# Tuning a minibinder against a Hint domain protein

The target is a Hedgehog/Intein (Hint) domain-containing protein from Rhodobacterales.

Target sequence: MTDSQTEQAGEGSGTGPISGLGPGCMVLTVDGQMPIEWLAPGDRMITRDRGAQPVLHIARLRQMPDGSALPSPLTFHPGERGPQGELLESLRVAPGHRALIRRPEVETQFRAKEALARFCDISRRNRARPDPRMGGLTYHLIIMERHEIISAGSLWVESTNARMAAQLDLPPAVRRATRLFDEGQGPARPCLTREEALTLRQICPPDLSLLDLLAA

Starting binder: GEEEERLLAELERRFGENLVNQFGRAKSPKEFRRFLRFIAEDGRDAAQAIEAMRLVYRLLRLEDSPLAREMARVLIEFMRERYGVDEAEAER

This is the structural model for those sequences.
């Protein structure tokens, strides 16, 4: 048991924790996997629902919009068993970033085959600052035309959602191109609240890890 | 060899493991240009970016494969275009 878990327990209150993908995340494009730092507008990412879709913009946060420090990431390490096999590289995610869950329990609770849940709401693992030798902490926020499900570290995770995007100072051309803020546009999947995610964890077999919940 | 290991350790010590990992992943001139853009745009001032690129250049010259030579040329062109640094200065 560590003090870091205690200090981080209340971060989701109010506006909720930010989303974002951390340093070195390998993202899937039409040109294959690449580090998220190499991603640029116009690159075409593989999405679960709509094939290859262009990146409109990437916001790269080194501090919160109000100037405070970024929350520590959750980190997944090479060798951990994910839904598509062993992870080959580290994956770092902001606590509020959502991953795609596909379990029978989702259908019984929410009348949907799949749902998105925040990593911090479904994970039991500690959050910690990256090793200083890694370099600084940056969260990368990928803005697309719509809210999409993309691949990072061989996990299906969300692109930047409308609530997070609204906190960003997007270039005017990007704001005109994206449909994230259009009336009637919703998330790619139902998004679980913290309480719903905790309920799901209680009804799932207790020996399942976080990665066992995720869609292949 | 020994000099390559020393330079990689220096690159990691000064600029972080993430940068070293990305250098190792760049396996084409196109990917290498993406890596150079990352060096230039990841919150570093020009002096820091140039120093990182000098270390990378020295590593490419040690490898001296056909691909490494092409990437070294891409690096020199990038430094000239972005920072106005000529080949002699880049080679220091």

All structures and outcomes here are computed predictions, and none has been confirmed by experiment.

## Trial 1: E17F, R25D, R34V

The predicted result is a large loss in binding relative to the starting design, our first reference. Binder R25 lies against target M26, P35 and W38 and forms a salt bridge with target E89, while binder R34 pairs with target D43. Binder E17 makes a backbone hydrogen bond to target R133. The variant cannot be placed reliably, but removing two positive charges that face acidic residues is a plausible cause.

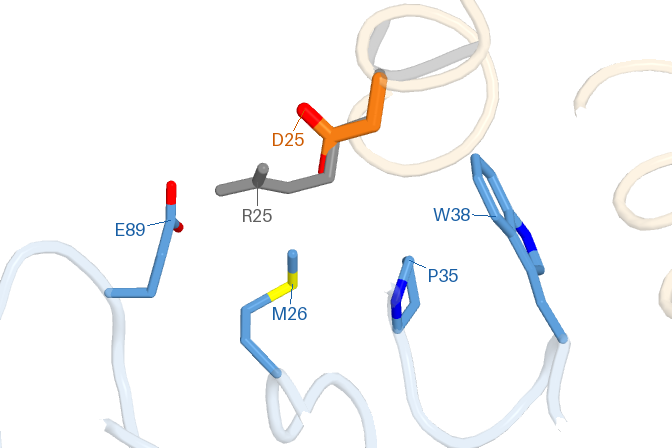
R25D overlaid on the starting pose near target M26, P35, W38 and E89, with the old side chain gray, the new one orange and target residues blue. Throughout, dashed lines are the polar contacts of just the one model drawn; the text goes by what most predictions agree on, which may be fewer bonds.

## Trial 2: N18Q, F38Y, D42G

These swaps are expected to make the binder far inferior to the reference. The longer binder Q18 reaches target P23 but gives up the hydrogen bond to target E37. Glycine at binder 42 has no carboxylate to pair with target R62. Binder Y38 rests on target E37 as phenylalanine does, so the lost polar contacts are the likelier explanation.

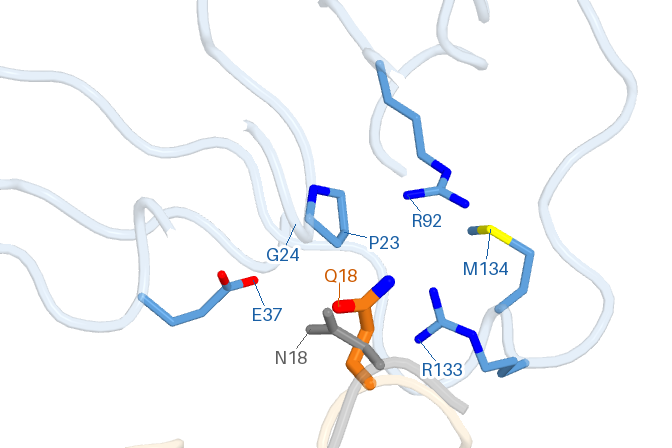
N18Q near target P23, E37 and M134.

## Trial 3: R25Y, F38N, G43E

With these swaps, predicted binding is compromised. Binder Y25 keeps the arginine's packing but loses the salt bridge to target E89, and the small N38 only grazes target E37. Binder E43 gains a salt bridge to target R62, apparently too little to compensate.

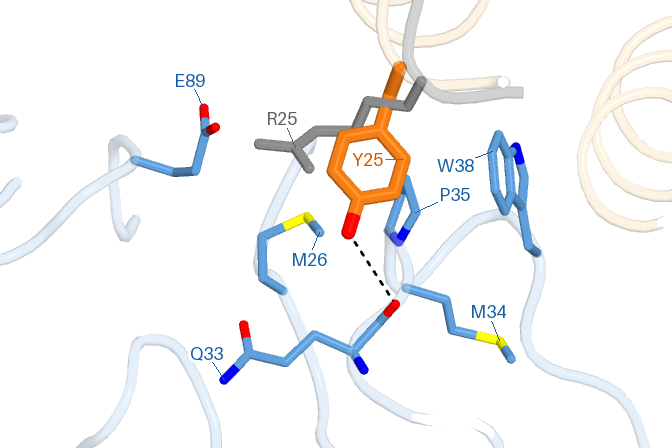
R25Y near target M26, P35, W38 and E89.

## Trial 4: A26V, E31H

This pair comes out ahead of the reference in the prediction. Both binder positions touch target W38 before and after. Valine offers the indole more nonpolar surface, and histidine replaces a charged carboxylate with a ring, so either could improve the fit. Both swaps carry forward in the new reference.

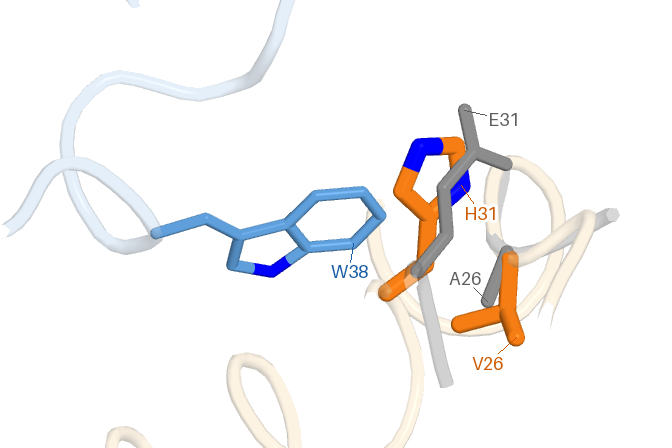
A26V and E31H beside target W38.

## Trial 5: V26Y, K30Y, F35V

Modelled binding is far worse than that of the reference. Binder Y26 hardly reaches target W38, and V35 still touches it but with a smaller side chain. Binder Y30 loses the lysine's salt bridge to target D31. A poorer fit around the tryptophan may be much of the cost.

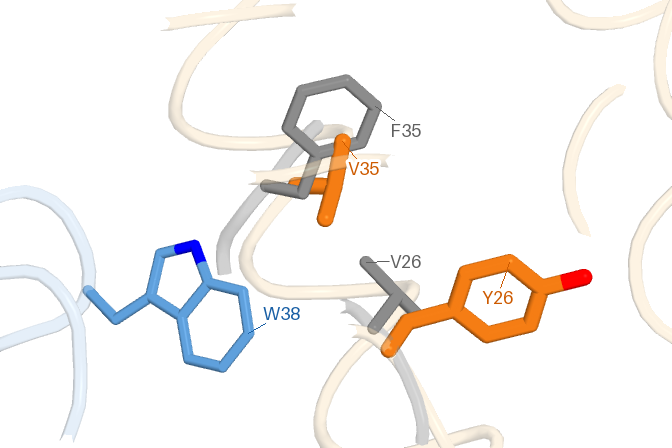
F35V and V26Y beside target W38.

## Trial 6: E17Q, Q22M, F38K

This variant is predicted to bind much less tightly than the reference. Binder M22 still covers target P35, E37 and W38 but lacks the glutamine's hydrogen bond to the tryptophan. Binder K38 brings a positive charge near target R60 and R62, which probably repel it. A new contact between binder Q17 and target R133 does not rescue the set.

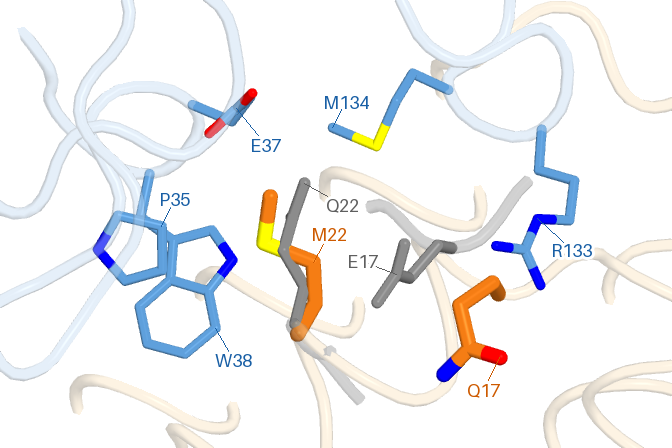
Q22M and E17Q with target P35, E37, W38, R133 and M134.

## Trial 7: R25H, P29L

The computed result is rough parity with the reference, so neither swap is kept. Binder H25 trades the salt bridge to target E89 for a hydrogen bond and sits against target M26, P35 and W38, which looks like an even exchange. Binder position 29 makes no lasting target contact with either side chain.

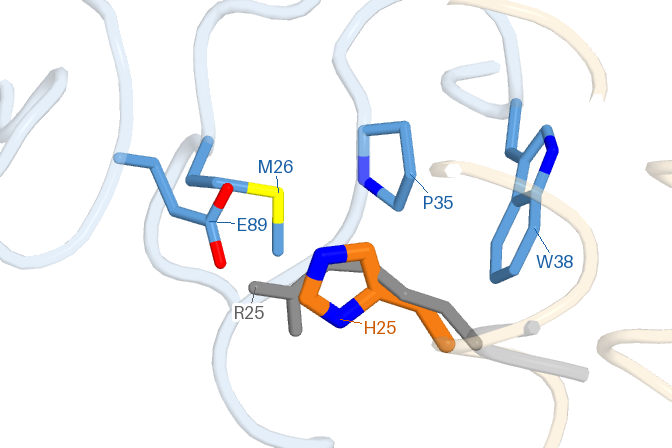
R25H near target M26, P35, W38 and E89.

## Trial 8: R25H, F38Y

These swaps are expected to leave the binder about on par with the reference, which stays. Binder H25 again hydrogen bonds to target E89, and binder Y38 keeps the ring contact with target E37. The extra hydroxyl seems tolerated.

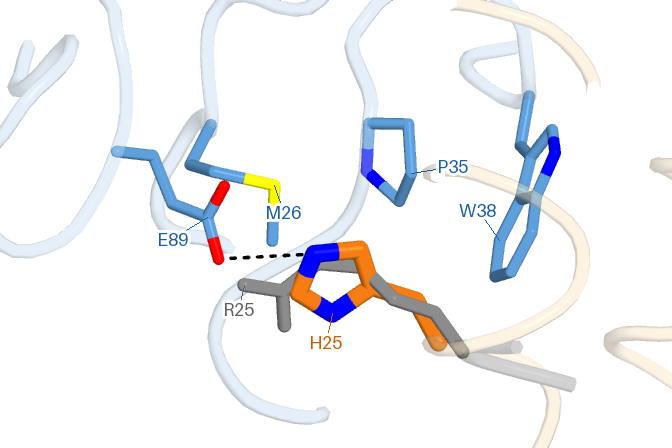
R25H with target M26, P35, W38 and E89.

## Trial 9: E17S, V26I

Predicted binding is essentially untouched, and the reference stands. Binder E17 only brushes target M134, while S17 bonds to target R133 backbone to backbone, a contact that needs no particular side chain. Binder I26, branched and nonpolar like valine, stays against target W38.

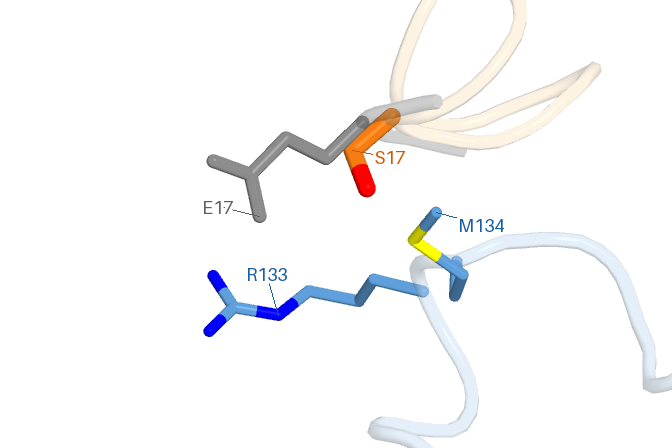
E17S near target R133 and M134.

## Trial 10: R34Q, G43H

This pair is predicted to fall behind the reference. Binder Q34 retains its contacts with target W38 but, being neutral, loses the salt bridge to target D43. Binder H43 adds hydrogen bonds to target T138 and the backbone of target L137, while binder D42 loses its salt bridge to target R62. The lost charge pairs may outweigh the new bonds.

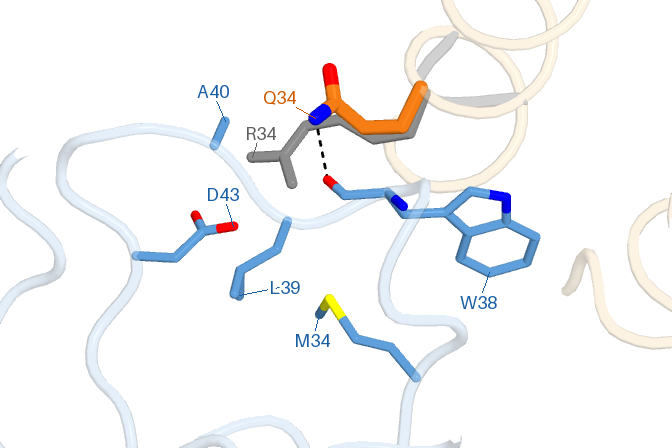
R34Q near target M34, W38 and D43.

## Trial 11: Q22M, V26L, D42Q

Modelled binding is worse than that of the reference. Binder L26 and M22 both stay against target W38, but methionine again forfeits the hydrogen bond. Binder Q42 reduces the salt bridge with target R62 to a hydrogen bond. New backbone bonds along target R133 to G135 apparently cannot make up the difference.

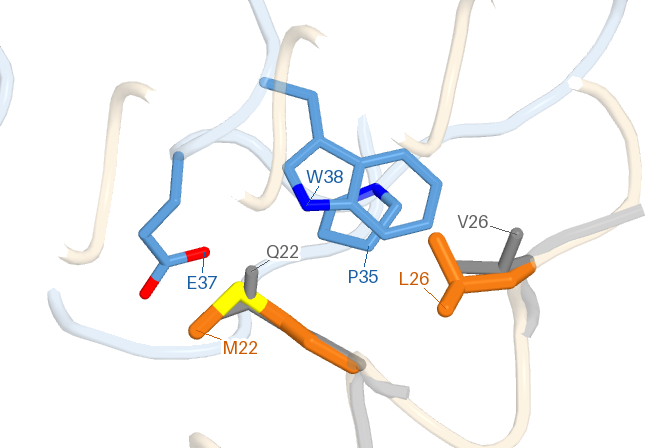
Q22M and V26L with target P35, E37 and W38.

## Trial 12: E17R, V26L, R34P

This variant is expected to bind less tightly than the reference. Binder R17 finds no stable partner, and L26 keeps touching target W38. Binder P34 loses both the salt bridge to target D43 and the hydrogen bond to the target W38 backbone. Proline may also strain the helix it sits in.

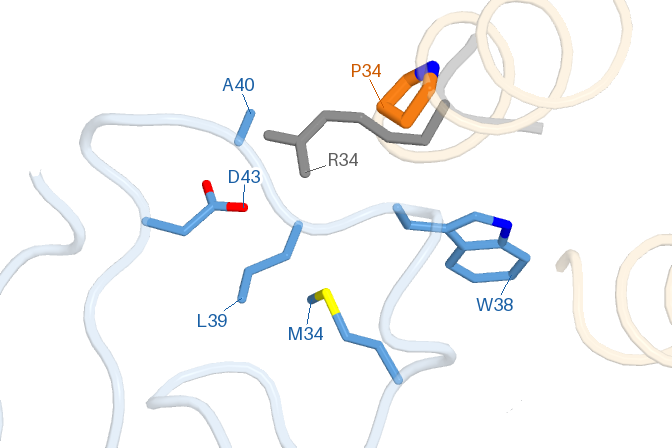
R34P near target M34, W38 and D43.

## Trial 13: G16R, K30L, R37F

With these swaps, predicted binding is severely compromised. Binder R37 hydrogen bonds to the backbone of target E37 and W38, whereas F37 makes no consistent contact. Binder L30 touches target D31 but cannot pair with its charge. These losses presumably outweigh the backbone bond that binder R16 gains with target G135.

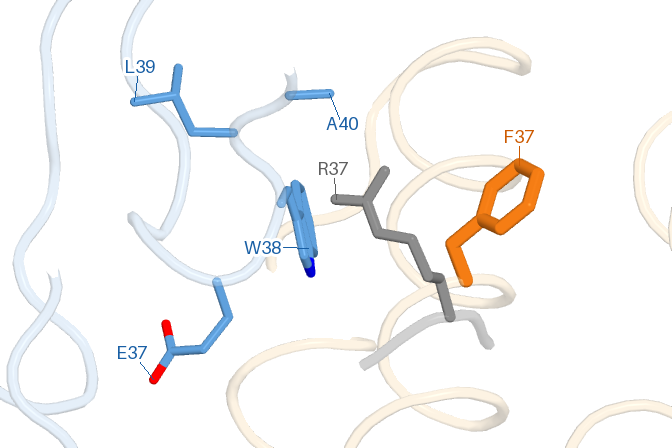
R37F near target E37, W38, L39 and A40.

## Trial 14: E17Q, H31M

The prediction puts this pair behind the reference. Binder position 17 is marginal either way, and M31 lies against target W38 as histidine does. Binder Q22 even regains a hydrogen bond to target E37, so the contacts do not explain the loss.

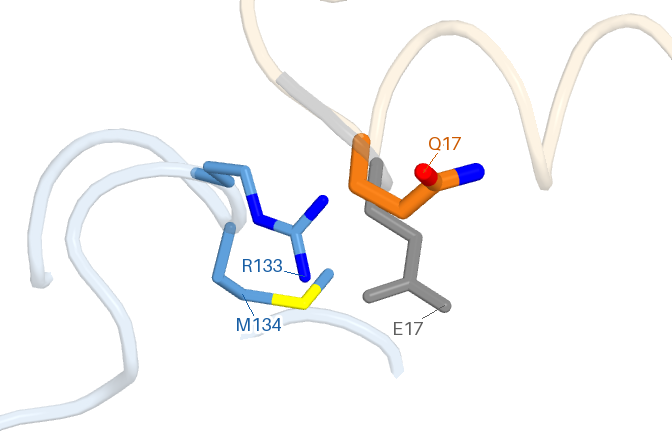
E17Q near target R133 and M134.

## Trial 15: R25H, G43A, Y83F

Modelled binding is better than that of the reference, and all three swaps are kept. Binder H25 again hydrogen bonds to target E89, A43 lightly touches target R62 and M134, and position 83 remains without a regular target contact. Elsewhere, binder F15 gains a backbone bond with target M134, and binder I39 settles against that methionine.

R25H gives no gain in its two earlier pairings, which points to G43A, Y83F or the combination. A subtle shift in the binder's shape is possible, but no variant isolates the cause.

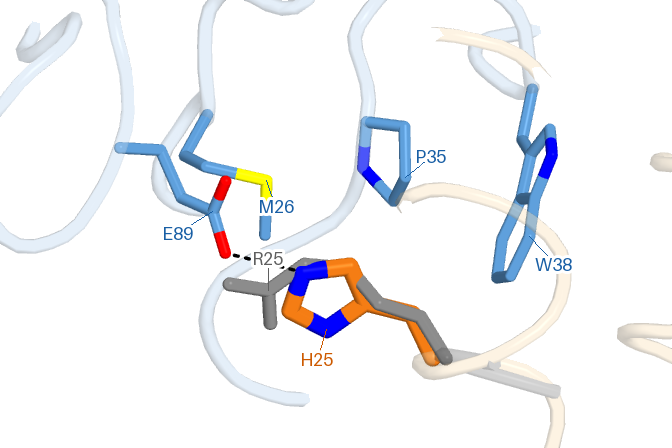
R25H beside target M26, P35, W38 and E89.

## The resulting design

The best design overall carries R25H, A26V, E31H, G43A and Y83F.

Final binder: GEEEERLLAELERRFGENLVNQFGHVKSPKHFRRFLRFIAEDARDAAQAIEAMRLVYRLLRLEDSPLAREMARVLIEFMRERFGVDEAEAER

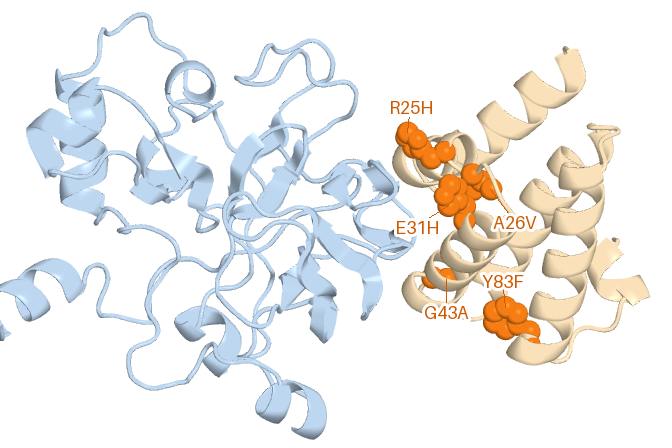
The whole complex, with the target pale blue, the binder pale orange and the swapped side chains as orange spheres.

## What this target wants

The predictions favor a binder that surrounds target W38. Valine or isoleucine at binder 26, histidine at 31 and phenylalanine at 35 supply packing, while binder Q22 adds a hydrogen bond. Binder 25 suits arginine or histidine, which both cover target M26 and P35 while engaging target E89. Target E37 is served by binder N18 and an aromatic ring at binder 38, and target M134 by binder F15, I39 and Q48.

Around that core, the predictions favor matched charges: binder R34 with target D43, and binder D42 with target R62. They disfavor designs that break those pairs, put lysine at binder 38 near the target's arginines, use methionine at binder 22, or make binder 30 and 37 both nonpolar. Because every trial combines swaps, these preferences for single positions remain inferences.